# An antibody Fv against the ATP synthase epsilon chain of Hippea

The starting design is an antibody Fv lying across β-strands and an adjoining loop of the Hippea ATP synthase epsilon chain. Every structure and binding outcome here comes from computation, not measurement.

Target: MPLNCSIVTPSKSIFEGKIEYISAPGQVGEFGVLPGHESFVTVLDVGIIDVHIADNDKKRYLIVGGYFEITEDNIVVIADDVLSKEEINIEEAKEKLQEYKNELSSLKQGDANYELIRRKVKTYEKMLELTS

Starting design: VH: EVQLQQSGPELVQPGASVKISCKTSGYDFKYQIMHWVKQSHGKSLEWIGGILQAYDYTSYKQSFKDKATLTVDKSSSTAYMELNSLTSEDSAVYYCATTGFDYWGQGTLVTVSA VL: DILLTQSPAILSVSPGERVSFSCRASQSVENDLHWFQQRINGSPRLLIEYASRLASGIPSRFSGSGSGTDFTLTINSVESEDIADYYCQQRNSDPYTFGSGTKLEIK

Structure prediction before any mutation:
């Protein structure tokens, strides 16, 4: 049986349908799910979700935090925000990445803004990865 | 076997409200989106909105935001759509459908008397 | 809103013939285009999801193709039970929209 997948934000549904495979950004690394997978819930990091609808047909999304739940081949991804490749201005993303990298280099772990800026760097790195 | 059973036909007066139910069986209601779709006589299908049942997340087509309210009763596995301030333009068949639109209810006819 | 234009409005064919339904989107919907069948007095029935994936329980005589703005549903050999209205749907952009429909008639 295929997996049943919903990817949502509080305001809209991003994806819904039957799929063969999904990979998602876990806190300690990417993980993948096939039909028959055991039930679990986990928090997602900033990163790319790959959704494989069929052999040659897939969708890719950047998620900015959220969580992933699977029960009996039903997957729900709850994301704070989701971007597609088409929503990304590559030149603007490159500029922002450099700005945040520069800002991060002036901070130390433990500074008030360190984790916020580190997360922004990762977000723009993943934006550029999604567009490549 | 998945089944979506909708409430029966409604004949109502202009200005009234109606609440349509959609009861599911054979499916894990918690992780499903319930969509609602309008079909006026002789016209195509029009998406109204959807509700992710476990998390109370709703999405509406803008033209229906002030017309329709989507809710769920998790204990009975029943989704509801309430239509308010009815006019003759609201006369239609209304369908519920699951995630991916792969299962549909039988439809509920709403007729608003002139 | 994305407009889905289906043509022709009516197809009239003989049993056993191959028939194709056209759906054109006003802007790209990528592969997020789906097809439904609705028999008289019936509910819509999912046939094809994501342009080309055959839905569960749908006969193999149905197939779908296309991406971007131009999409086709094909019935390889029409049977009498295929008399119905056929609709395309896009879910690439909010709000979700359906096409105007094509009626299939059997001579």

Binder residues carry H: (heavy) or L: (light) and are numbered sequentially along each chain; target residues have no prefix.

Target Glu16 is central, hydrogen-bonded by H:His35, H:Gly100, L:Tyr50, L:Arg91 and L:Tyr96. CDR-H1 and CDR-H2 cover Val8 to Pro10 and a patch comprising Glu69, Val76 and Ile78. Salt bridges join H:Asp102 to Lys18 and L:Glu30 to Lys59. This design is the first lead.

## Candidate 1

H:p.Tyr55Phe + H:p.Gly100Ala + L:p.Tyr96Arg appears, in the predictions, to compromise binding severely. In the current lead, H:Tyr55 rests on Ile78, while the H:Gly100 backbone and L:Tyr96 hydrogen-bond to Glu16. The candidate has no reliable docked structure, so the cause cannot be located, and the lead stays.

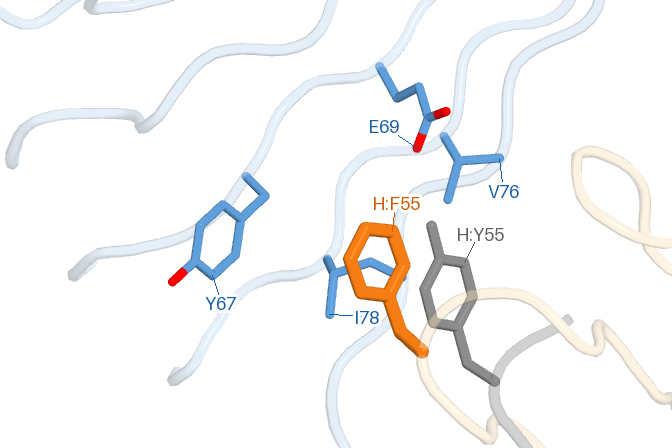
H:p.Tyr55Phe near target Glu69, Val76 and Ile78, with the old side chain gray, the new one orange and target residues blue. Only one of the repeated predictions is pictured each time, with dashes for its possible hydrogen bonds; the text counts only contacts that most of the models share.

## Candidate 2

If L:p.Arg53Lys is introduced, binding is predicted to stay about the same. The CDR-L2 arginine lies against Lys18 and hydrogen-bonds to the Ile53 backbone. Lysine reaches the backbone of both, suggesting that either long, basic donor serves here. The mutation is not retained.

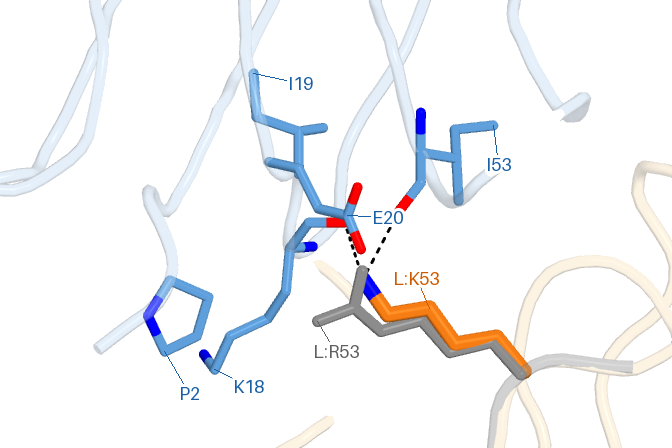
L:p.Arg53Lys beside target Lys18 and Ile53.

## Candidate 3

H:p.Asp102Glu + L:p.Glu30Gly + L:p.Arg91Gln is annotated as lowering predicted affinity. H:Glu102 preserves the Lys18 salt bridge, but L:Gly30 gives up the one to Lys59. In CDR-L3, glutamine only grazes Glu16, whose backbone the arginine bonded. These light-chain losses plausibly outweigh new CDR-H2 contacts, and the lead is unchanged.

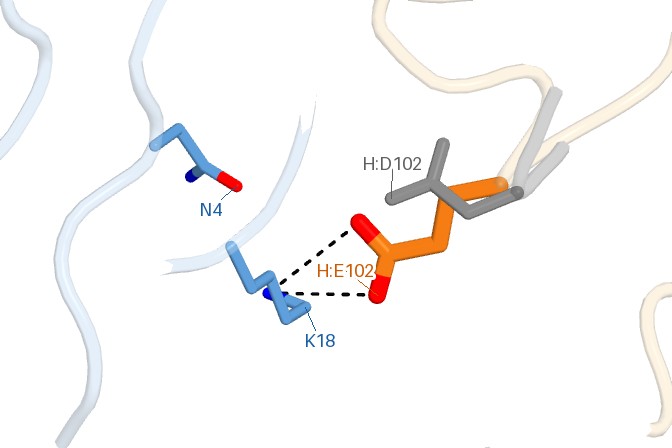
H:p.Asp102Glu with target Asn4 and Lys18.

## Candidate 4

The H:p.Asp102Ser + L:p.Tyr50Lys variant loses much of its predicted affinity and cannot be placed confidently on the target. Serine removes the charge that paired with Lys18. Lysine replaces a CDR-L2 ring that covered Phe15 and Ile53 and bonded to the Glu16 backbone. A charge probably suits that hydrophobic patch poorly, though the effects are not separated. Both mutations are dropped.

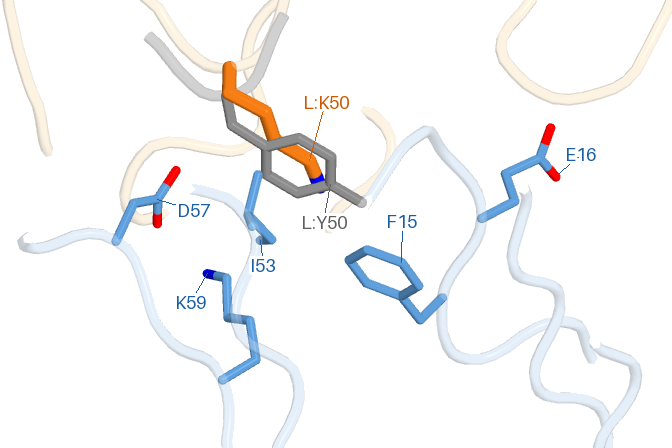
L:p.Tyr50Lys among target Phe15, Glu16, Ile53 and Lys59.

## Candidate 5

In the models, H:p.Tyr57Trp appears to boost binding. The CDR-H2 tyrosine touched Thr9, Pro10 and Ile78. Tryptophan instead spreads over Val8, Pro10, Lys12 and Ser13 and hydrogen-bonds to the Thr9 backbone, while H:Tyr55 gains contact with Val76. The indole, broad and carrying an NH donor, seems well matched to this stretch of strand and loop. This candidate becomes the current lead.

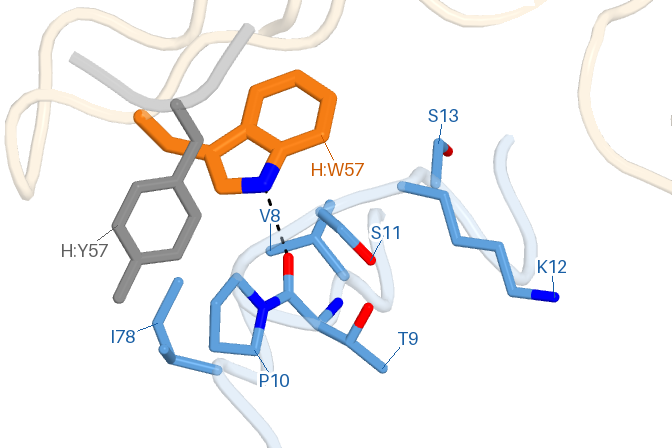
H:p.Tyr57Trp beside the target segment from Val8 to Ser13.

## Candidate 6

With H:p.Tyr55Trp + H:p.Gly100Asn + L:p.Asp94Ser, binding is expected to weaken. H:Trp55 keeps the Glu69 hydrogen bond that tyrosine makes in the current lead, but trades Val76 for Tyr67. H:Asn100 bonds to Glu16, Gly17 and Lys18 where glycine hardly reached the target, and L:Ser94 settles closer to Lys12. However, L:Arg91 loses its bond to the Glu16 backbone. The new contacts apparently fail to compensate, and the lead stands.

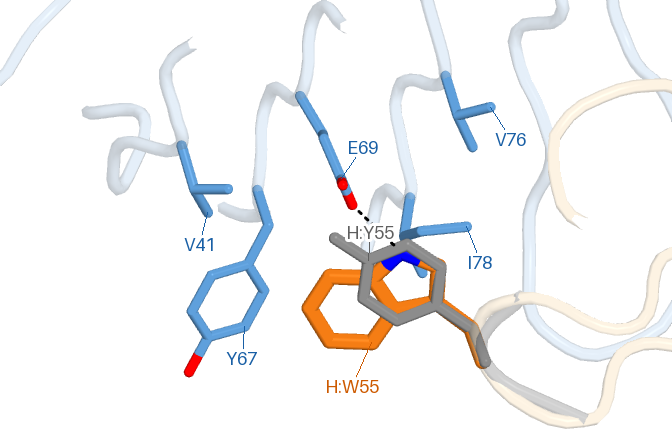
H:p.Tyr55Trp with target Tyr67, Glu69, Val76 and Ile78.

## Candidate 7

H:p.Leu52Glu + H:p.Tyr55Trp is classed as sharply lowering predicted affinity, and it yields no trustworthy complex. Both original CDR-H2 residues lie on Val76. Since H:Trp55 could still dock in candidate 6, suspicion falls on the glutamate, whose charge would be costly to bury against valine. The pair is discarded.

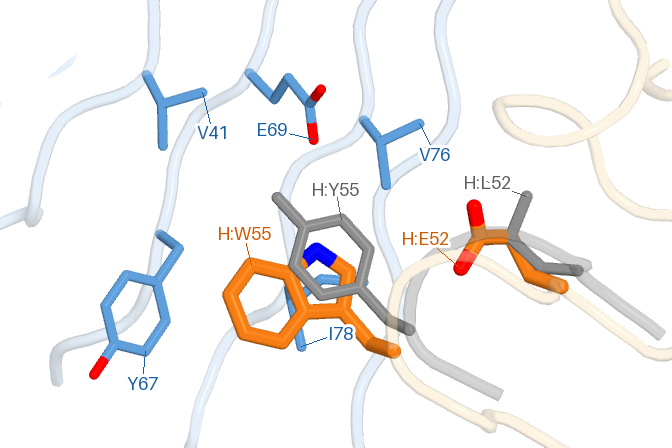
H:p.Leu52Glu + H:p.Tyr55Trp near target Glu69, Val76 and Ile78.

## Candidate 8

The H:p.Gly100Asn + L:p.Asn92Gln variant loses affinity in the calculation. H:Asn100 turns glycine's faint contacts into a backbone hydrogen bond with Glu16 and packing against Gly17. L:Gln92, like the asparagine before it, merely brushes Lys59. The contacts do not explain the decline, although both candidates carrying H:Asn100 fall behind. The lead remains.

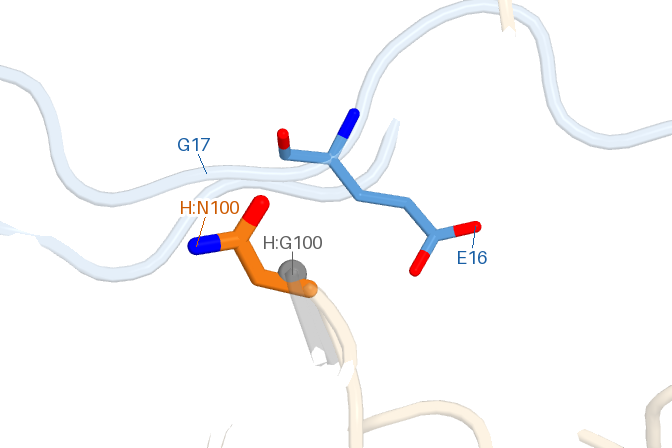
H:p.Gly100Asn next to target Glu16 and Gly17.

## Candidate 9

Computationally, H:p.Gly100Leu + L:p.Glu30His + L:p.Tyr96Thr appears to compromise binding heavily, leaving the binding mode unresolved. Leucine adds bulk to CDR-H3 beside Glu16 and Gly17. Histidine removes the acid paired with Lys59, and threonine is probably too short to bond to Ser13 as L:Tyr96 does in the current lead. Any of these could contribute, and none is kept.

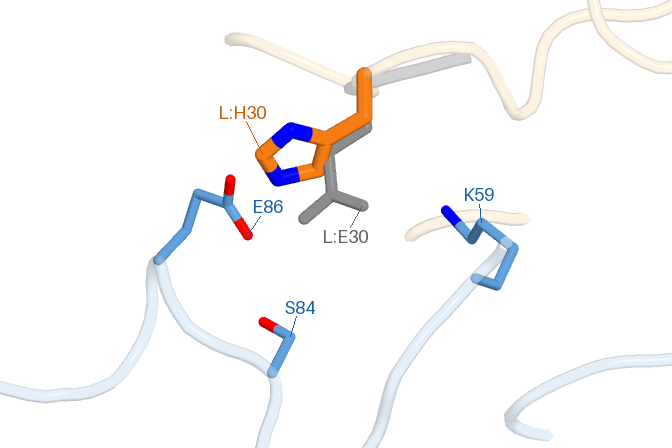
L:p.Glu30His, laid onto the earlier design's pose, near target Lys59, Ser84 and Glu86.

## Candidate 10

If H:p.Tyr55Arg is introduced, predicted binding weakens. Arginine might seem a natural partner for Glu69, yet it forms no salt bridge. It keeps Ile78 but loses tyrosine's Glu69 hydrogen bond and Val76 contact, and H:Trp57 slips off Lys12. The site seems to reward tyrosine's particular fit over complementary charge, so the lead keeps it.

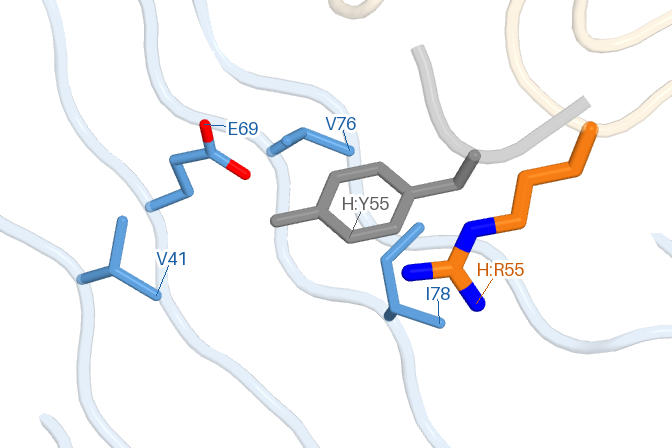
H:p.Tyr55Arg with target Glu69, Val76 and Ile78.

## Candidate 11

H:p.Tyr31Glu + H:p.Thr58Pro + L:p.Arg53Glu is annotated as strongly affinity-lowering in the models. H:Tyr31 bonded to Glu69 and covered Val76, whereas its replacement sets one acid beside another. L:Glu53 likewise abandons arginine's bonds to the Lys18 and Ile53 backbone and approaches Asp57. H:Pro58 loses only a marginal touch on Pro10. Charge repulsion and lost hydrogen bonds are the likely causes, and the lead holds.

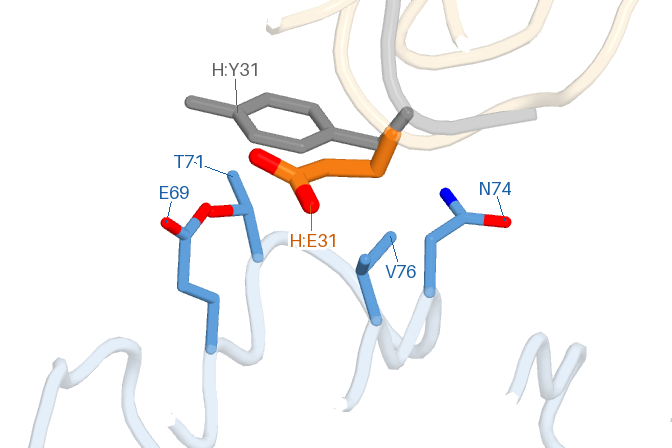
H:p.Tyr31Glu facing target Glu69, Thr71, Asn74 and Val76.

## Candidate 12

The H:p.Thr99Ile + H:p.Gly100Ala + L:p.Glu30Asp variant gains predicted affinity. H:Ile99 lies against Glu16 as threonine did, and H:Ala100 makes a backbone hydrogen bond to it that glycine lacked in the current lead. The shorter L:Asp30 keeps the Lys59 salt bridge without crowding the like-charged Glu86. Either change could help, but credit cannot be divided, and H:Ala100 also featured in candidate 1. All three mutations pass into the new lead.

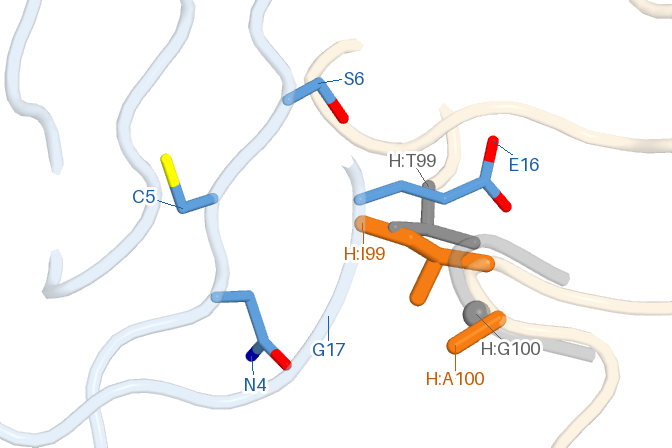
H:p.Thr99Ile + H:p.Gly100Ala near target Ser6, Glu16 and Gly17.

## Candidate 13

As modelled, H:p.Asp28Ser + H:p.Tyr55Asp appears to compromise binding. Serine removes a CDR-H1 acid from the vicinity of Glu72, but H:Asp55 places another beside Glu69 and forfeits tyrosine's hydrogen bond and Val76 contact. H:Tyr31 also loses Glu69 and Val76. Disruption of this shared patch probably exceeds any relief near Glu72, and neither mutation advances.

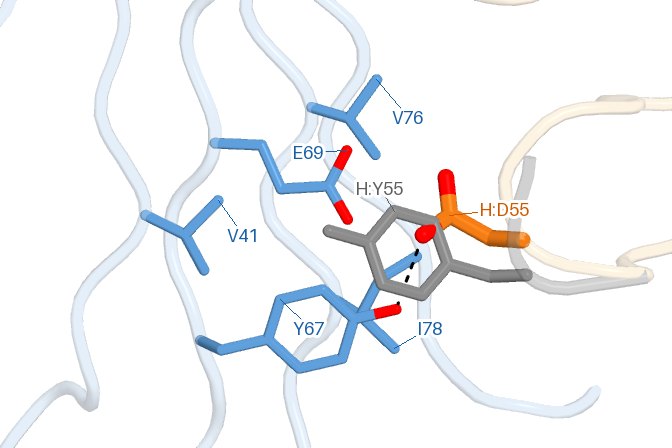
H:p.Tyr55Asp beside target Glu69, Val76 and Ile78.

## Candidate 14

If H:p.Asp102Ala + L:p.Asp94Glu is introduced, binding is predicted to improve. Alanine gives up the Lys18 salt bridge, evidently dispensable in this setting. The longer L:Glu94 stays against Lys12 and adds a hydrogen bond to the Ser13 backbone, while H:Ile33, H:His35 and H:Ala100 close in on Glu16. Extra reach and tighter central packing may together explain the gain. This candidate takes over as the current lead.

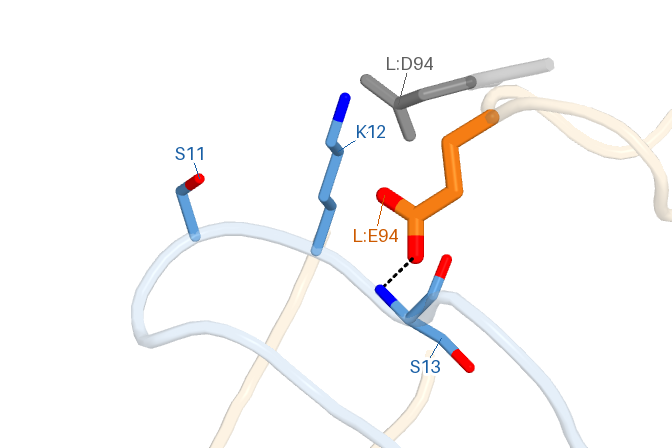
L:p.Asp94Glu alongside target Ser11, Lys12 and Ser13.

## Candidate 15

H:p.Trp57Val + H:p.Ala100Arg is annotated as greatly lowering computed affinity. Valine still touches Val8, Thr9 and Pro10, but loses tryptophan's backbone hydrogen bond and its reach to Lys12 and Ser13. Arginine keeps the Glu16 backbone bond and adds one to Asn4, yet brings positive charge beside Lys18, and H:His35 no longer packs against Glu16. Both mutations plausibly hurt, and neither is adopted.

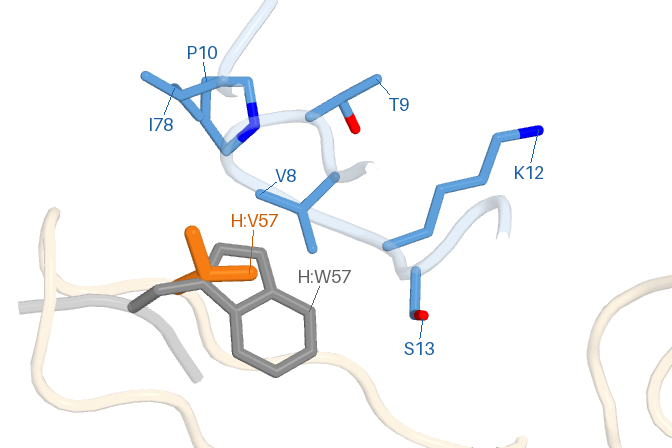
H:p.Trp57Val over target Val8, Thr9, Pro10, Lys12 and Ser13.

## The final design

Candidate 14 is the best overall, with a confidently modelled interface and far better predicted binding than the start. It carries H:p.Tyr57Trp + H:p.Thr99Ile + H:p.Gly100Ala + H:p.Asp102Ala + L:p.Glu30Asp + L:p.Asp94Glu.

Final design: VH: EVQLQQSGPELVQPGASVKISCKTSGYDFKYQIMHWVKQSHGKSLEWIGGILQAYDWTSYKQSFKDKATLTVDKSSSTAYMELNSLTSEDSAVYYCATIAFAYWGQGTLVTVSA VL: DILLTQSPAILSVSPGERVSFSCRASQSVDNDLHWFQQRINGSPRLLIEYASRLASGIPSRFSGSGSGTDFTLTINSVESEDIADYYCQQRNSEPYTFGSGTKLEIK

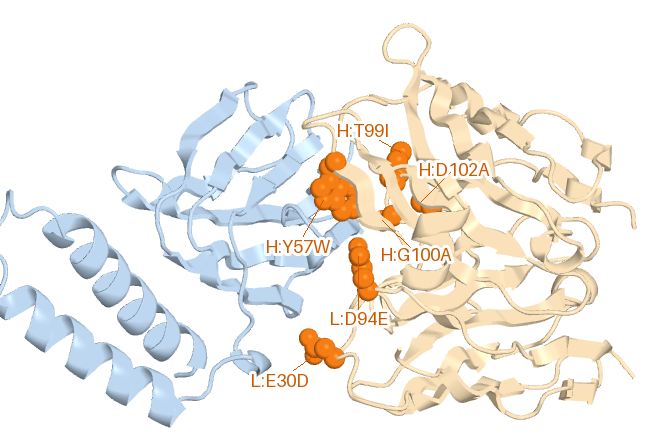
The final complex, with the target pale blue, the binder pale orange and side chains that differ from the start as orange spheres.

## What this target wants

The predictions favor enclosing Glu16 with hydrogen bonds from H:His35, L:Tyr50, L:Arg91 and the backbone of a small residue at H:100. Every candidate with something larger than alanine there fares worse, though always alongside other mutations.

Aromatic residues carry the flanks. Tryptophan at H:57, the only gain traced to a single mutation, spans the Val8 to Ser13 segment. Tyrosines at H:31 and H:55 bond to Glu69 and cover Val76 together with H:Leu52, while L:Tyr50 covers Phe15 and Ile53, and L:Tyr96 bonds to Ser13.

Around the rim, the models favor a short acid at L:30 for Lys59, glutamate at L:94 near Lys12 and Ser13, and arginine or lysine at L:53. The Lys18 salt bridge appears optional. They disfavor acids facing Glu69 or Asp57, charges on the hydrophobic patches, and a long basic side chain at H:100 beside Lys18.